# Mutating a minibinder against a RimJ/RimL family N-acetyltransferase

The target is a RimJ/RimL family protein N-acetyltransferase from Actinomycetes.

Target sequence: MTIKLRAVDEDDLPFLYKLTSDPDHTGIHQWYGWQNPHRLRRRWEDDGLVGDEGGMLIITKDDDRAGFVSWRKQITSRASFSWSMGLIVAPEFRGKGYGTEAQKLIVRYLFDHSTVNRIEAATEIGNLSEQRALEKAGFTREGVLRGSGFRAGRWHDGVLYGIVRADLDGEL

Starting binder sequence: VDLSGKEFSVEEYARMVAEFIRRGNAADLRAGIKALSESFARNPFSPDAKILRALRRALFRALRRVER

Co-folded model of the target and the binder:
Amino acid sequence: MTIKLRAVDEDDLPFLYKLTSDPDHTGIHQWYGWQNPHRLRRRWEDDGLVGDEGGMLIITKDDDRAGFVSWRKQITSRASFSWSMGLIVAPEFRGKGYGTEAQKLIVRYLFDHSTVNRIEAATEIGNLSEQRALEKAGFTREGVLRGSGFRAGRWHDGVLYGIVRADLDGEL
Amino acid sequence: VDLSGKEFSVEEYARMVAEFIRRGNAADLRAGIKALSESFARNPFSPDAKILRALRRALFRALRRVER
């Protein structure tokens, strides 16, 4: 395994801000406008970006920063929730299978440390590389989310993917 | 001080945090912040994680005072 996840340290914050706020680094399907640059630092100071409602971890390739994974709680009933996850791979690390490996790592992390039965991810229907990465990571395509995201002046269709604990039985 | 890779009980962390704040050494305070972040990231949903986050915030406040 050449890809690892680790906790966010203070020195990572400029890198994370660049990936989440600079349209050239975020990617055309994931940039949703300008953000307050101090919000990430405040969250990191508060809980290290690993909290009860969600978090972020750094993706590393041989100790180099390659991107991040993130997750947030999605309430599904009075007695249940799922995780909704995402990631951004830094431009210089794209196209090398690292997104697929990072998705496998965050899925195992979330299942190993919480009682959740399901993790989901959504991406734009035009983001074919993310869709392929999710399928390679073991997610099942579950449907088109018509007109689910407003970006760049128009509504875009999304695609919902899910993975449940039973999908991993042969890998534990 | 290097605390990486080690796991301590909540009580052990609390004692270390109190001592690091008393000493007021910026390097120790930073080492504690890093160790606590790694600790609750390993089991982020346990009941102890909230206490570890609070201890980390106390170290951060102390660090800011030392570096003024």
């Amino acid at each position: 395994m050449t890809i690892k996840l680790r906790a966010v340290d203070e020195d990572d914050l400029p890198f994370l801000y660049k990936l989440t706020s600079d349209p050239d680094h975020t990617g055309i399907h994931q940039w949703y406008g300008w953000q307050n640059p101090h919000r990430l630092r405040r969250r990191w100071e508060d809980d290290g970006l690993v909290g009860d409602e969600g978090g972020m971890l750094i993706i590393t390739k041989d100790d180099d920063r390659a991107g991040f994974v993130s997750w947030r709680k999605q309430i599904t009933s009075r007695a249940s929730f799922s995780w909704s996850m995402g990631l951004i791979v830094a431009p210089e690390f794209r196209g090398k299978g690292y997104g697929t490996e990072a998705q496998k790592l965050i899925v195992r992390y979330l299942f190993d440390h919480s009682t959740v039965n399901r993790i989901e991810a959504a991406t734009e229907i035009g983001n074919l590389s993310e869709q392929r990465a999710l399928e390679k990571a073991g997610f099942t395509r579950e449907g088109v989310l018509r007109g689910s995201g407003f970006r760049a002046g128009r509504w875009h269709d999304g695609v919902l993917y899910g993975i449940v604990r039973a999908d991993l039985d042969g890998e534990l | 001080v290097d605390l990486s890779g080690k796991e301590f009980s909540v009580e052990e962390y609390a004692r270390m945090v109190a001592e690091f704040i008393r000493r007021g050494n910026a390097a120790d305070l930073r080492a504690g912040i890093k160790a606590l972040s790694e600790s609750f990231a390993r089991n982020p949903f346990s009941p102890d994680a909230k206490i570890l986050r609070a201890l980390r915030r106390a170290l951060f406040r102390a660090l800011r005072r030392v570096e003024r």

All structures and outcomes here are computed predictions, not laboratory measurements.

## Helices 2 and 3 of the binder

Problem: With the starting design as the reference, what does p.Ser37Asn do in helix 2?

Solution: Predicted binding is much weaker. The serine only grazes target Ala7, and with asparagine the binder cannot be placed reliably. There may be little room here for a larger side chain.

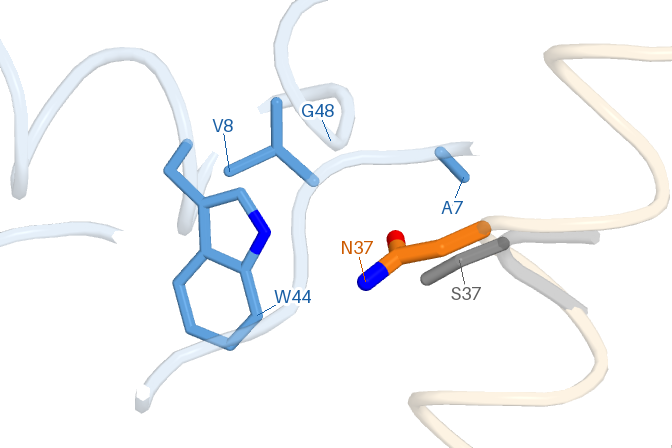
The p.Ser37Asn site, with the old side chain gray, the new one orange, and target Ala7, Val8, Trp44 and Gly48 blue. Only one of the repeated predictions is pictured each time, with dashes for its possible hydrogen bonds; the description keeps to bonds found in a majority of the models.

Problem: How does p.Ala41Phe, a turn further along, fare?

Solution: Predicted binding is about the same, so the reference stays. The ring keeps alanine's backbone hydrogen bond to target Tyr109 and adds packing against target Leu5, Arg6, Ala7, Leu57 and Tyr109. Losses elsewhere may offset this: binder Pro44 leaves target Val50, and binder Lys50 loses its salt bridge to target Asp52.

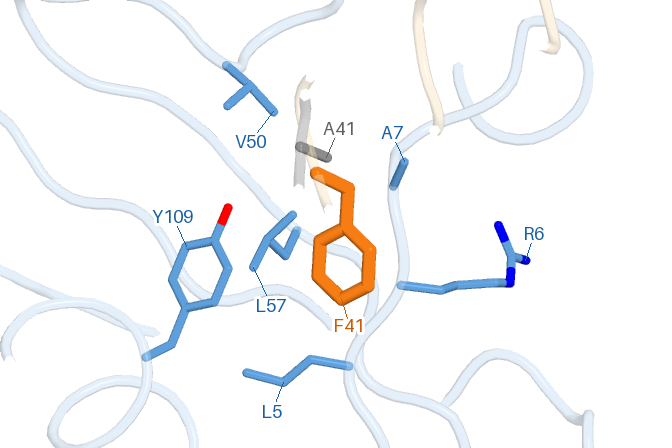
Mutation p.Ala41Phe among target Leu5, Arg6, Ala7, Val50, Leu57 and Tyr109.

Problem: What follows from p.Arg64Tyr in helix 3?

Solution: Predicted binding hardly changes, and the mutation is not kept. Arginine forms a salt bridge with target Glu45, whereas tyrosine hydrogen-bonds to it and rests against it, apparently an even trade.

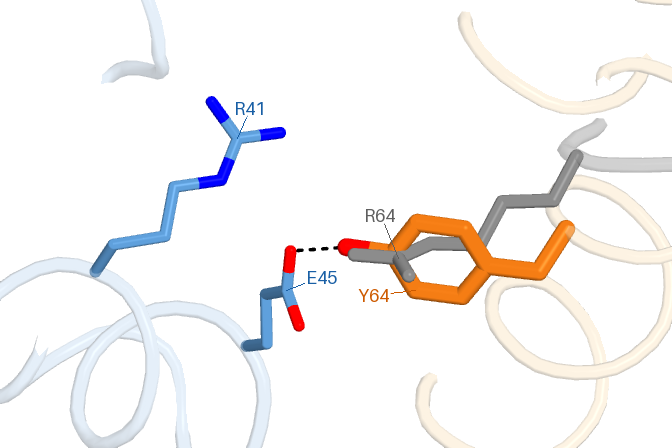
Mutation p.Arg64Tyr beside target Arg41 and Glu45.

Problem: What about p.Lys50Tyr, earlier in that helix?

Solution: Predicted binding is weaker. Lysine pairs with target Asp52, while the uncharged tyrosine leaves the binder's placement uncertain. That salt bridge also disappears with p.Ala41Phe at no net cost, so its loss may not explain the result.

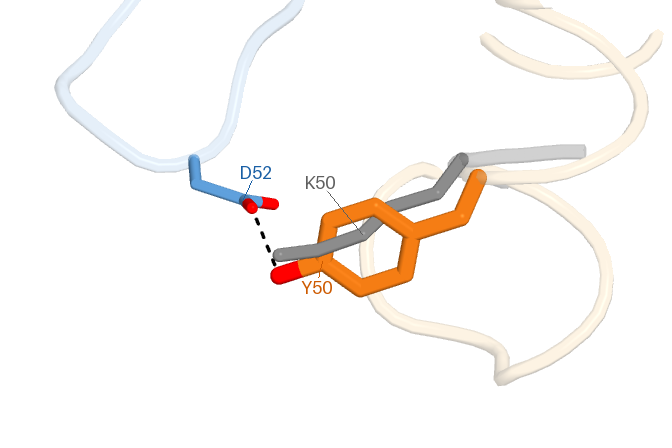
Mutation p.Lys50Tyr beside target Asp52.

## The binder's loop and its flanking helices

Problem: What does p.Phe45Ser do in the loop between these helices?

Solution: It makes predicted binding far weaker. Phenylalanine nestles against target Trp83, Leu110, His113 and Ser114, and the serine variant yields no dependable complex. A small polar side chain probably cannot fill this largely hydrophobic site.

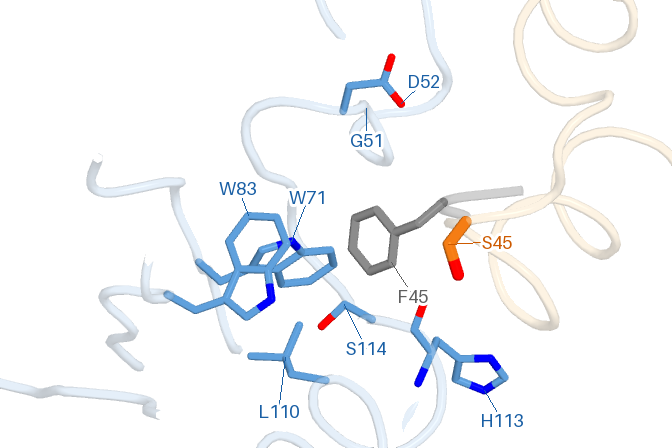
Mutation p.Phe45Ser overlaid on the reference pose, near target Trp83, Leu110, His113 and Ser114.

Problem: How does helix 2 take p.Ala41Gln?

Solution: Predicted binding is much weaker. Alanine hydrogen-bonds through the backbone to target Tyr109, but the glutamine variant has no trustworthy pose. Since the larger phenylalanine is tolerated, polarity near target Leu57 seems a likelier cause than size.

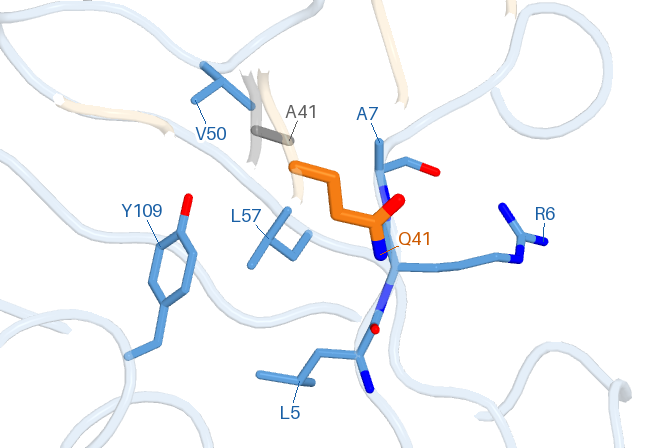
Mutation p.Ala41Gln overlaid on the reference pose, near target Ala7, Val50, Leu57 and Tyr109.

Problem: What happens with p.Phe45Tyr/p.Arg56Lys, in the loop and helix 3?

Solution: Far weaker binding is predicted, with no reliable placement. Tyrosine adds a hydroxyl to the ring that meets target Trp83 and Leu110. Lysine replaces an arginine that hydrogen-bonds to the backbone of target Trp44 and Glu45. Both mutations look conservative, and this round cannot separate their effects.

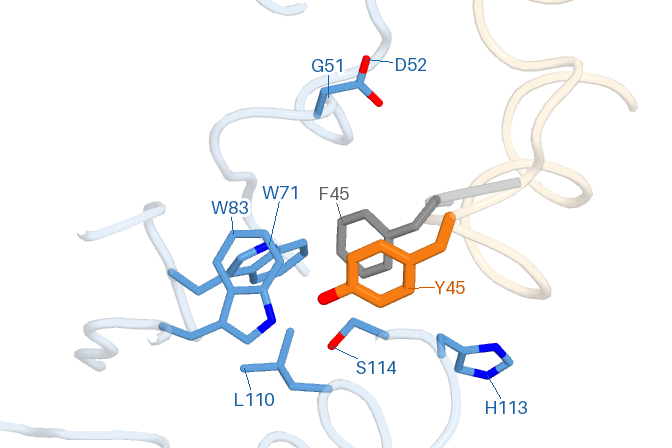
Mutation p.Phe45Tyr overlaid on the reference pose, near target Trp83, Leu110, His113 and Ser114.

Problem: What is the effect of p.Phe40Leu in helix 2?

Solution: Predicted binding is essentially unchanged, and the reference stands. Phenylalanine lies against target Asp47 and Val50, which leucine only brushes. Binder Ile33 and Ala41 gain packing with target Trp44 and Ala7, respectively, while binder Pro44 loses target His113 and binder Lys50 loses target Asp52. These shifts may cancel out.

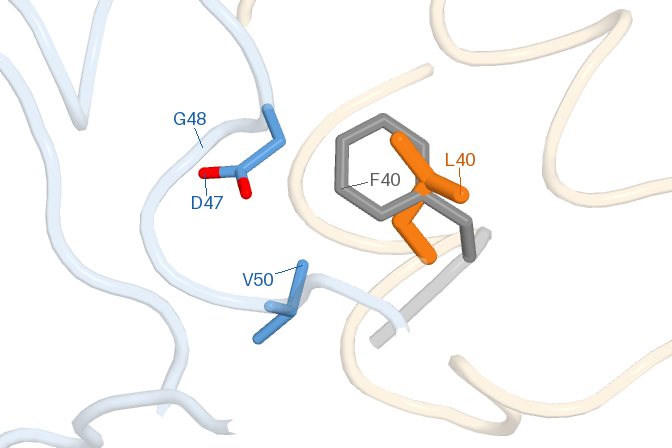
Mutation p.Phe40Leu beside target Asp47, Gly48 and Val50.

Problem: How does p.Arg53Met/p.Arg57Pro fare in helix 3?

Solution: Predicted binding becomes much weaker, and the pose is uncertain. In the reference, binder Arg53 lies against target Asp47 and Gly51, hydrogen-bonds to the backbone of target Val50 and pairs with target Asp52. Binder Arg57 holds target Asp46 through packing, a backbone hydrogen bond and a salt bridge. Removing both charges from this acidic stretch could hurt, as could proline's distortion of the helix, but neither mutation is tested alone.

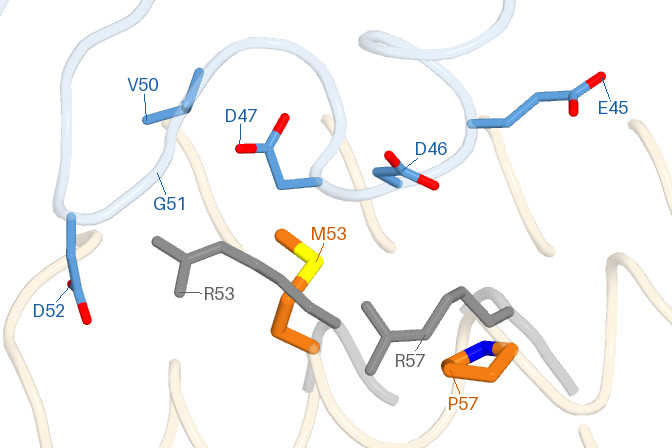
Mutations p.Arg53Met/p.Arg57Pro with target Asp46, Asp47, Val50, Gly51 and Asp52.

Problem: What does p.Ala41Asp do in helix 2?

Solution: Predicted binding is far weaker. No credible complex emerges to show whether the backbone bond to target Tyr109 survives. As with glutamine, a polar group probably suits this patch poorly, and burying a charge is especially costly.

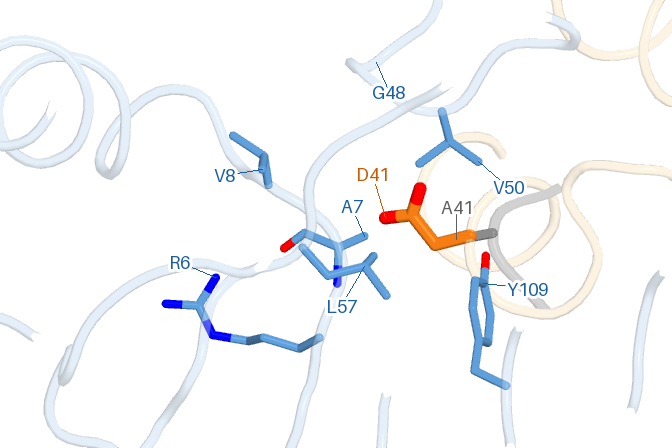
Mutation p.Ala41Asp overlaid on the reference pose, near target Arg6, Ala7, Leu57 and Tyr109.

Problem: And p.Phe60Arg in helix 3?

Solution: The prediction is much weaker binding. Phenylalanine rests on target Trp44 and Glu45, while the arginine variant cannot be positioned with confidence. Despite the acidic residues nearby, this spot may prefer a nonpolar side chain.

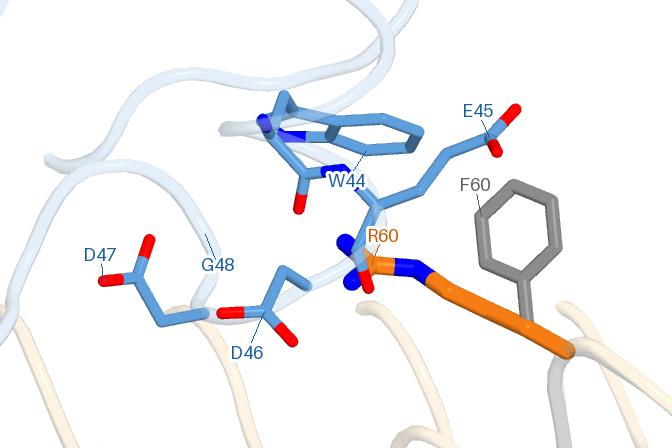
Mutation p.Phe60Arg overlaid on the reference pose, near target Trp44, Glu45, Asp46 and Asp47.

## The contact face of helix 2

Problem: What comes of p.Phe40Ile/p.Ala41Phe?

Solution: Predicted binding is stronger, and this design becomes the reference. Binder Ile40 keeps the old ring's contact with target Val50 but gives up target Asp47. Binder Phe41 retains the backbone bond to target Tyr109 and adds packing with target Arg6, Ala7, Leu57 and Tyr109. In the binder's loop, Phe45 gains target Trp71 and Pro44 loses target Val50.

Because p.Ala41Phe alone is neutral, isoleucine appears to contribute, perhaps by letting the neighboring ring settle. Whether it would help alone is unknown.

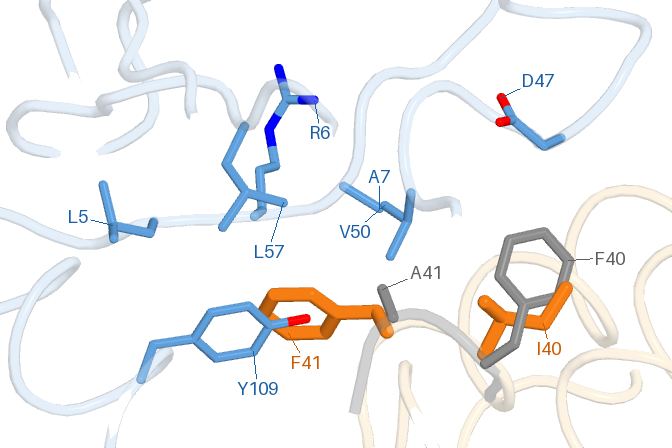
Mutations p.Phe40Ile/p.Ala41Phe with target Arg6, Ala7, Asp47, Val50, Leu57 and Tyr109.

Problem: How does p.Ser37Asn behave in this new reference?

Solution: Predicted binding is again much weaker. Serine still only skims target Ala7, and asparagine again leaves the pose unresolved. So slight a contact does not explain the loss, though crowding remains plausible.

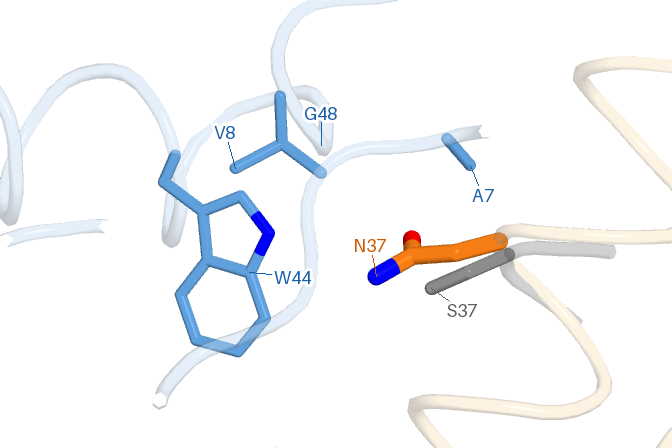
Mutation p.Ser37Asn with target Ala7, Val8, Trp44 and Gly48.

## Helix 3 opposite target Trp44 and Glu45

Problem: What does p.Phe60Val do?

Solution: Predicted binding is much stronger, so Val60 joins Ile40 and Phe41 in the reference. Phenylalanine contacts target Trp44 and Glu45, whereas valine meets only Glu45. The contacts alone do not explain the gain, but a compact nonpolar side chain may let the helix seat better.

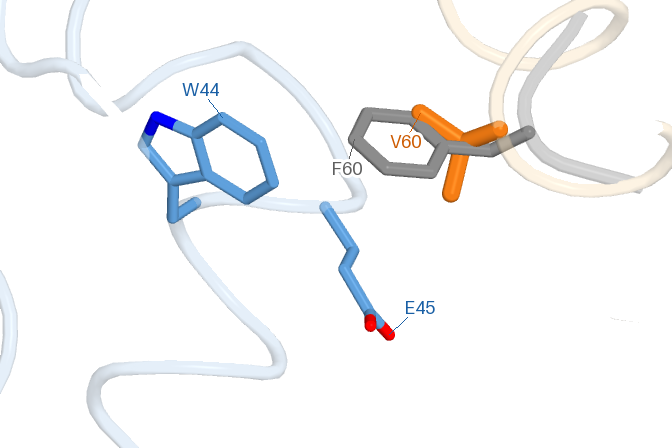
Mutation p.Phe60Val beside target Trp44 and Glu45.

Problem: What follows from p.Val60Arg at the same position?

Solution: Far weaker binding is predicted. Valine's packing against target Glu45 gives way to an uncertain pose. Arginine fares poorly here in both backgrounds, suggesting that a long, charged side chain does not fit.

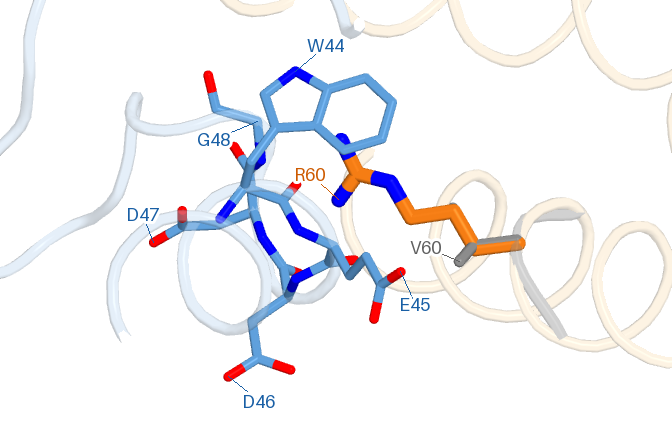
Mutation p.Val60Arg overlaid on the reference pose, near target Trp44, Glu45, Asp46 and Asp47.

Problem: How does p.Arg56Pro, a turn earlier, fare?

Solution: It leaves predicted binding much weaker, without a dependable pose. Arginine leans on target Trp44 and hydrogen-bonds to the backbone of target Trp44 and Glu45. Proline cannot donate those bonds and may also kink the helix.

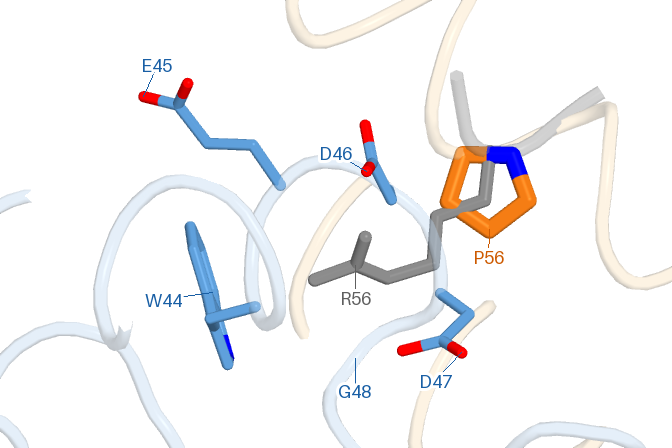
Mutation p.Arg56Pro overlaid on the reference pose, near target Trp44, Glu45 and Asp46.

## Around target Val50 and Tyr109

Problem: What happens with p.Phe41Leu/p.Val60Ala, in helices 2 and 3?

Solution: Predicted binding is much weaker. Leucine keeps target Ala7, Leu57 and Tyr109 but trades target Arg6 for Val50. Alanine still touches target Glu45, while binder Phe45 loses target Leu110. Both smaller side chains may fit less snugly, but neither can be singled out.

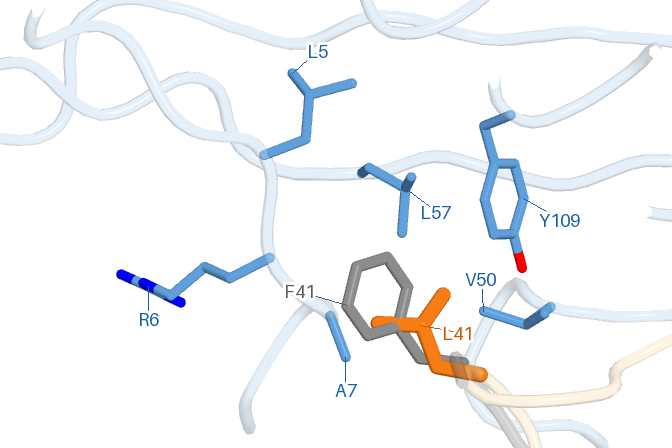
Mutation p.Phe41Leu among target Arg6, Ala7, Val50, Leu57 and Tyr109.

Problem: What about p.Leu29Met/p.Phe41Gln in helix 2?

Solution: This pair makes predicted binding far weaker. Binder position 29 has no lasting target contact before or after. Glutamine keeps the backbone bond to target Tyr109 and gains target Val50, but loses the ring's packing with target Arg6 and Tyr109. Binder Arg53 also slips off target Asp47. The earlier p.Ala41Gln round points to glutamine, though methionine could disturb the binder's fold.

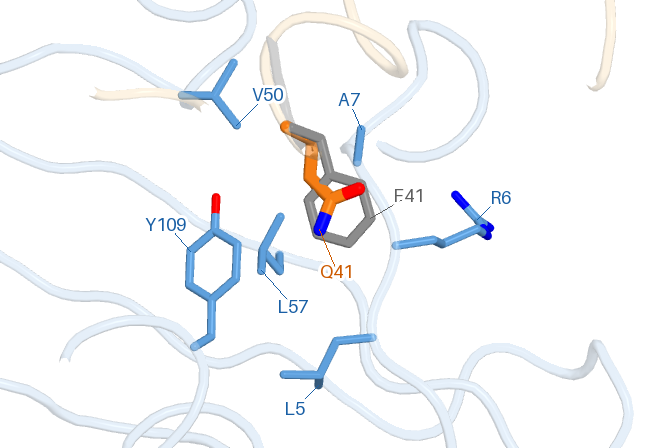
Mutation p.Phe41Gln among target Arg6, Ala7, Val50, Leu57 and Tyr109.

Problem: What does p.Pro44Ile do in the loop?

Solution: Predicted binding is much weaker. Isoleucine keeps proline's contacts with target Tyr109 and His113 and adds target Val50 and Trp71. However, binder Phe45 loses target Leu110, and binder Arg53 loses target Asp47. Proline's rigidity may position the loop in a way that extra packing cannot replace.

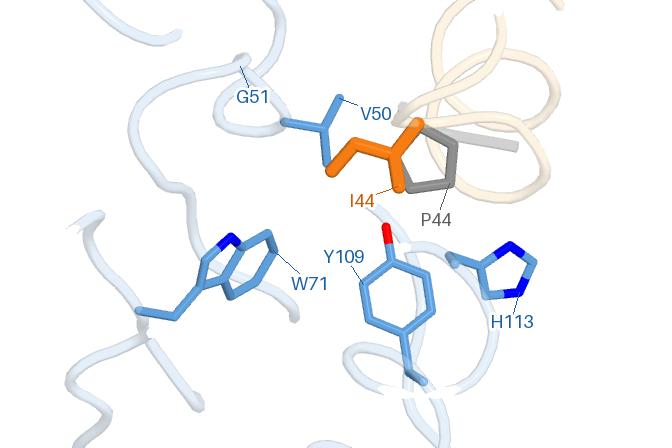
Mutation p.Pro44Ile among target Val50, Trp71, Tyr109 and His113.

## The whole interface

The best design carries p.Phe40Ile/p.Ala41Phe/p.Phe60Val. Its predicted binding is much stronger than the starting design's, and its interface is modelled with confidence.

Final binder sequence: VDLSGKEFSVEEYARMVAEFIRRGNAADLRAGIKALSESIFRNPFSPDAKILRALRRALVRALRRVER

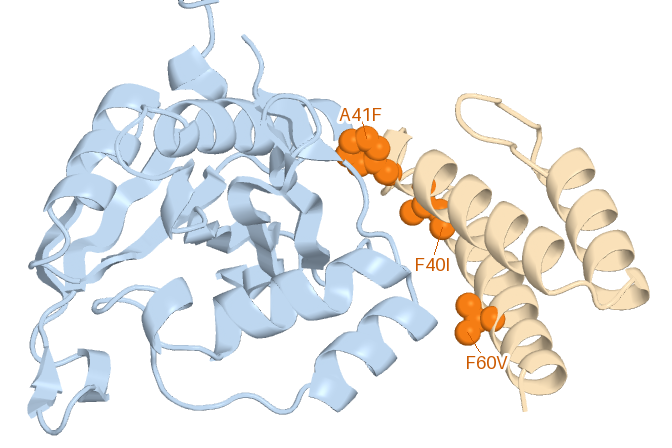
The final complex, with the target pale blue, the binder pale orange and the side chains that differ from the start as orange spheres.

The predictions favor a hydrophobic cluster on helix 2 and the loop. Binder Ile40 sits on target Val50, paired with Phe41 against target Arg6, Ala7, Leu57 and Tyr109. The binder's rigid Pro44 meets target Tyr109 and His113, and its aromatic Phe45 meets target Trp83, Leu110, His113 and Ser114.

Along helix 3, they favor binder arginines at 53, 56 and 57 facing the target's acidic stretch from Trp44 to Asp52, and a compact valine at 60 against target Glu45. Binder position 64 accepts arginine or tyrosine. Binder Arg30 and Lys34 form salt bridges with target Glu10 and Asp9, and binder Ile33 rests on target Trp44, though no round tests these positions.

In the binder, the predictions argue against asparagine at 37, polar side chains at 41, isoleucine at 44, serine at 45, tyrosine at 50, arginine at 60, and proline in place of the central arginines of helix 3.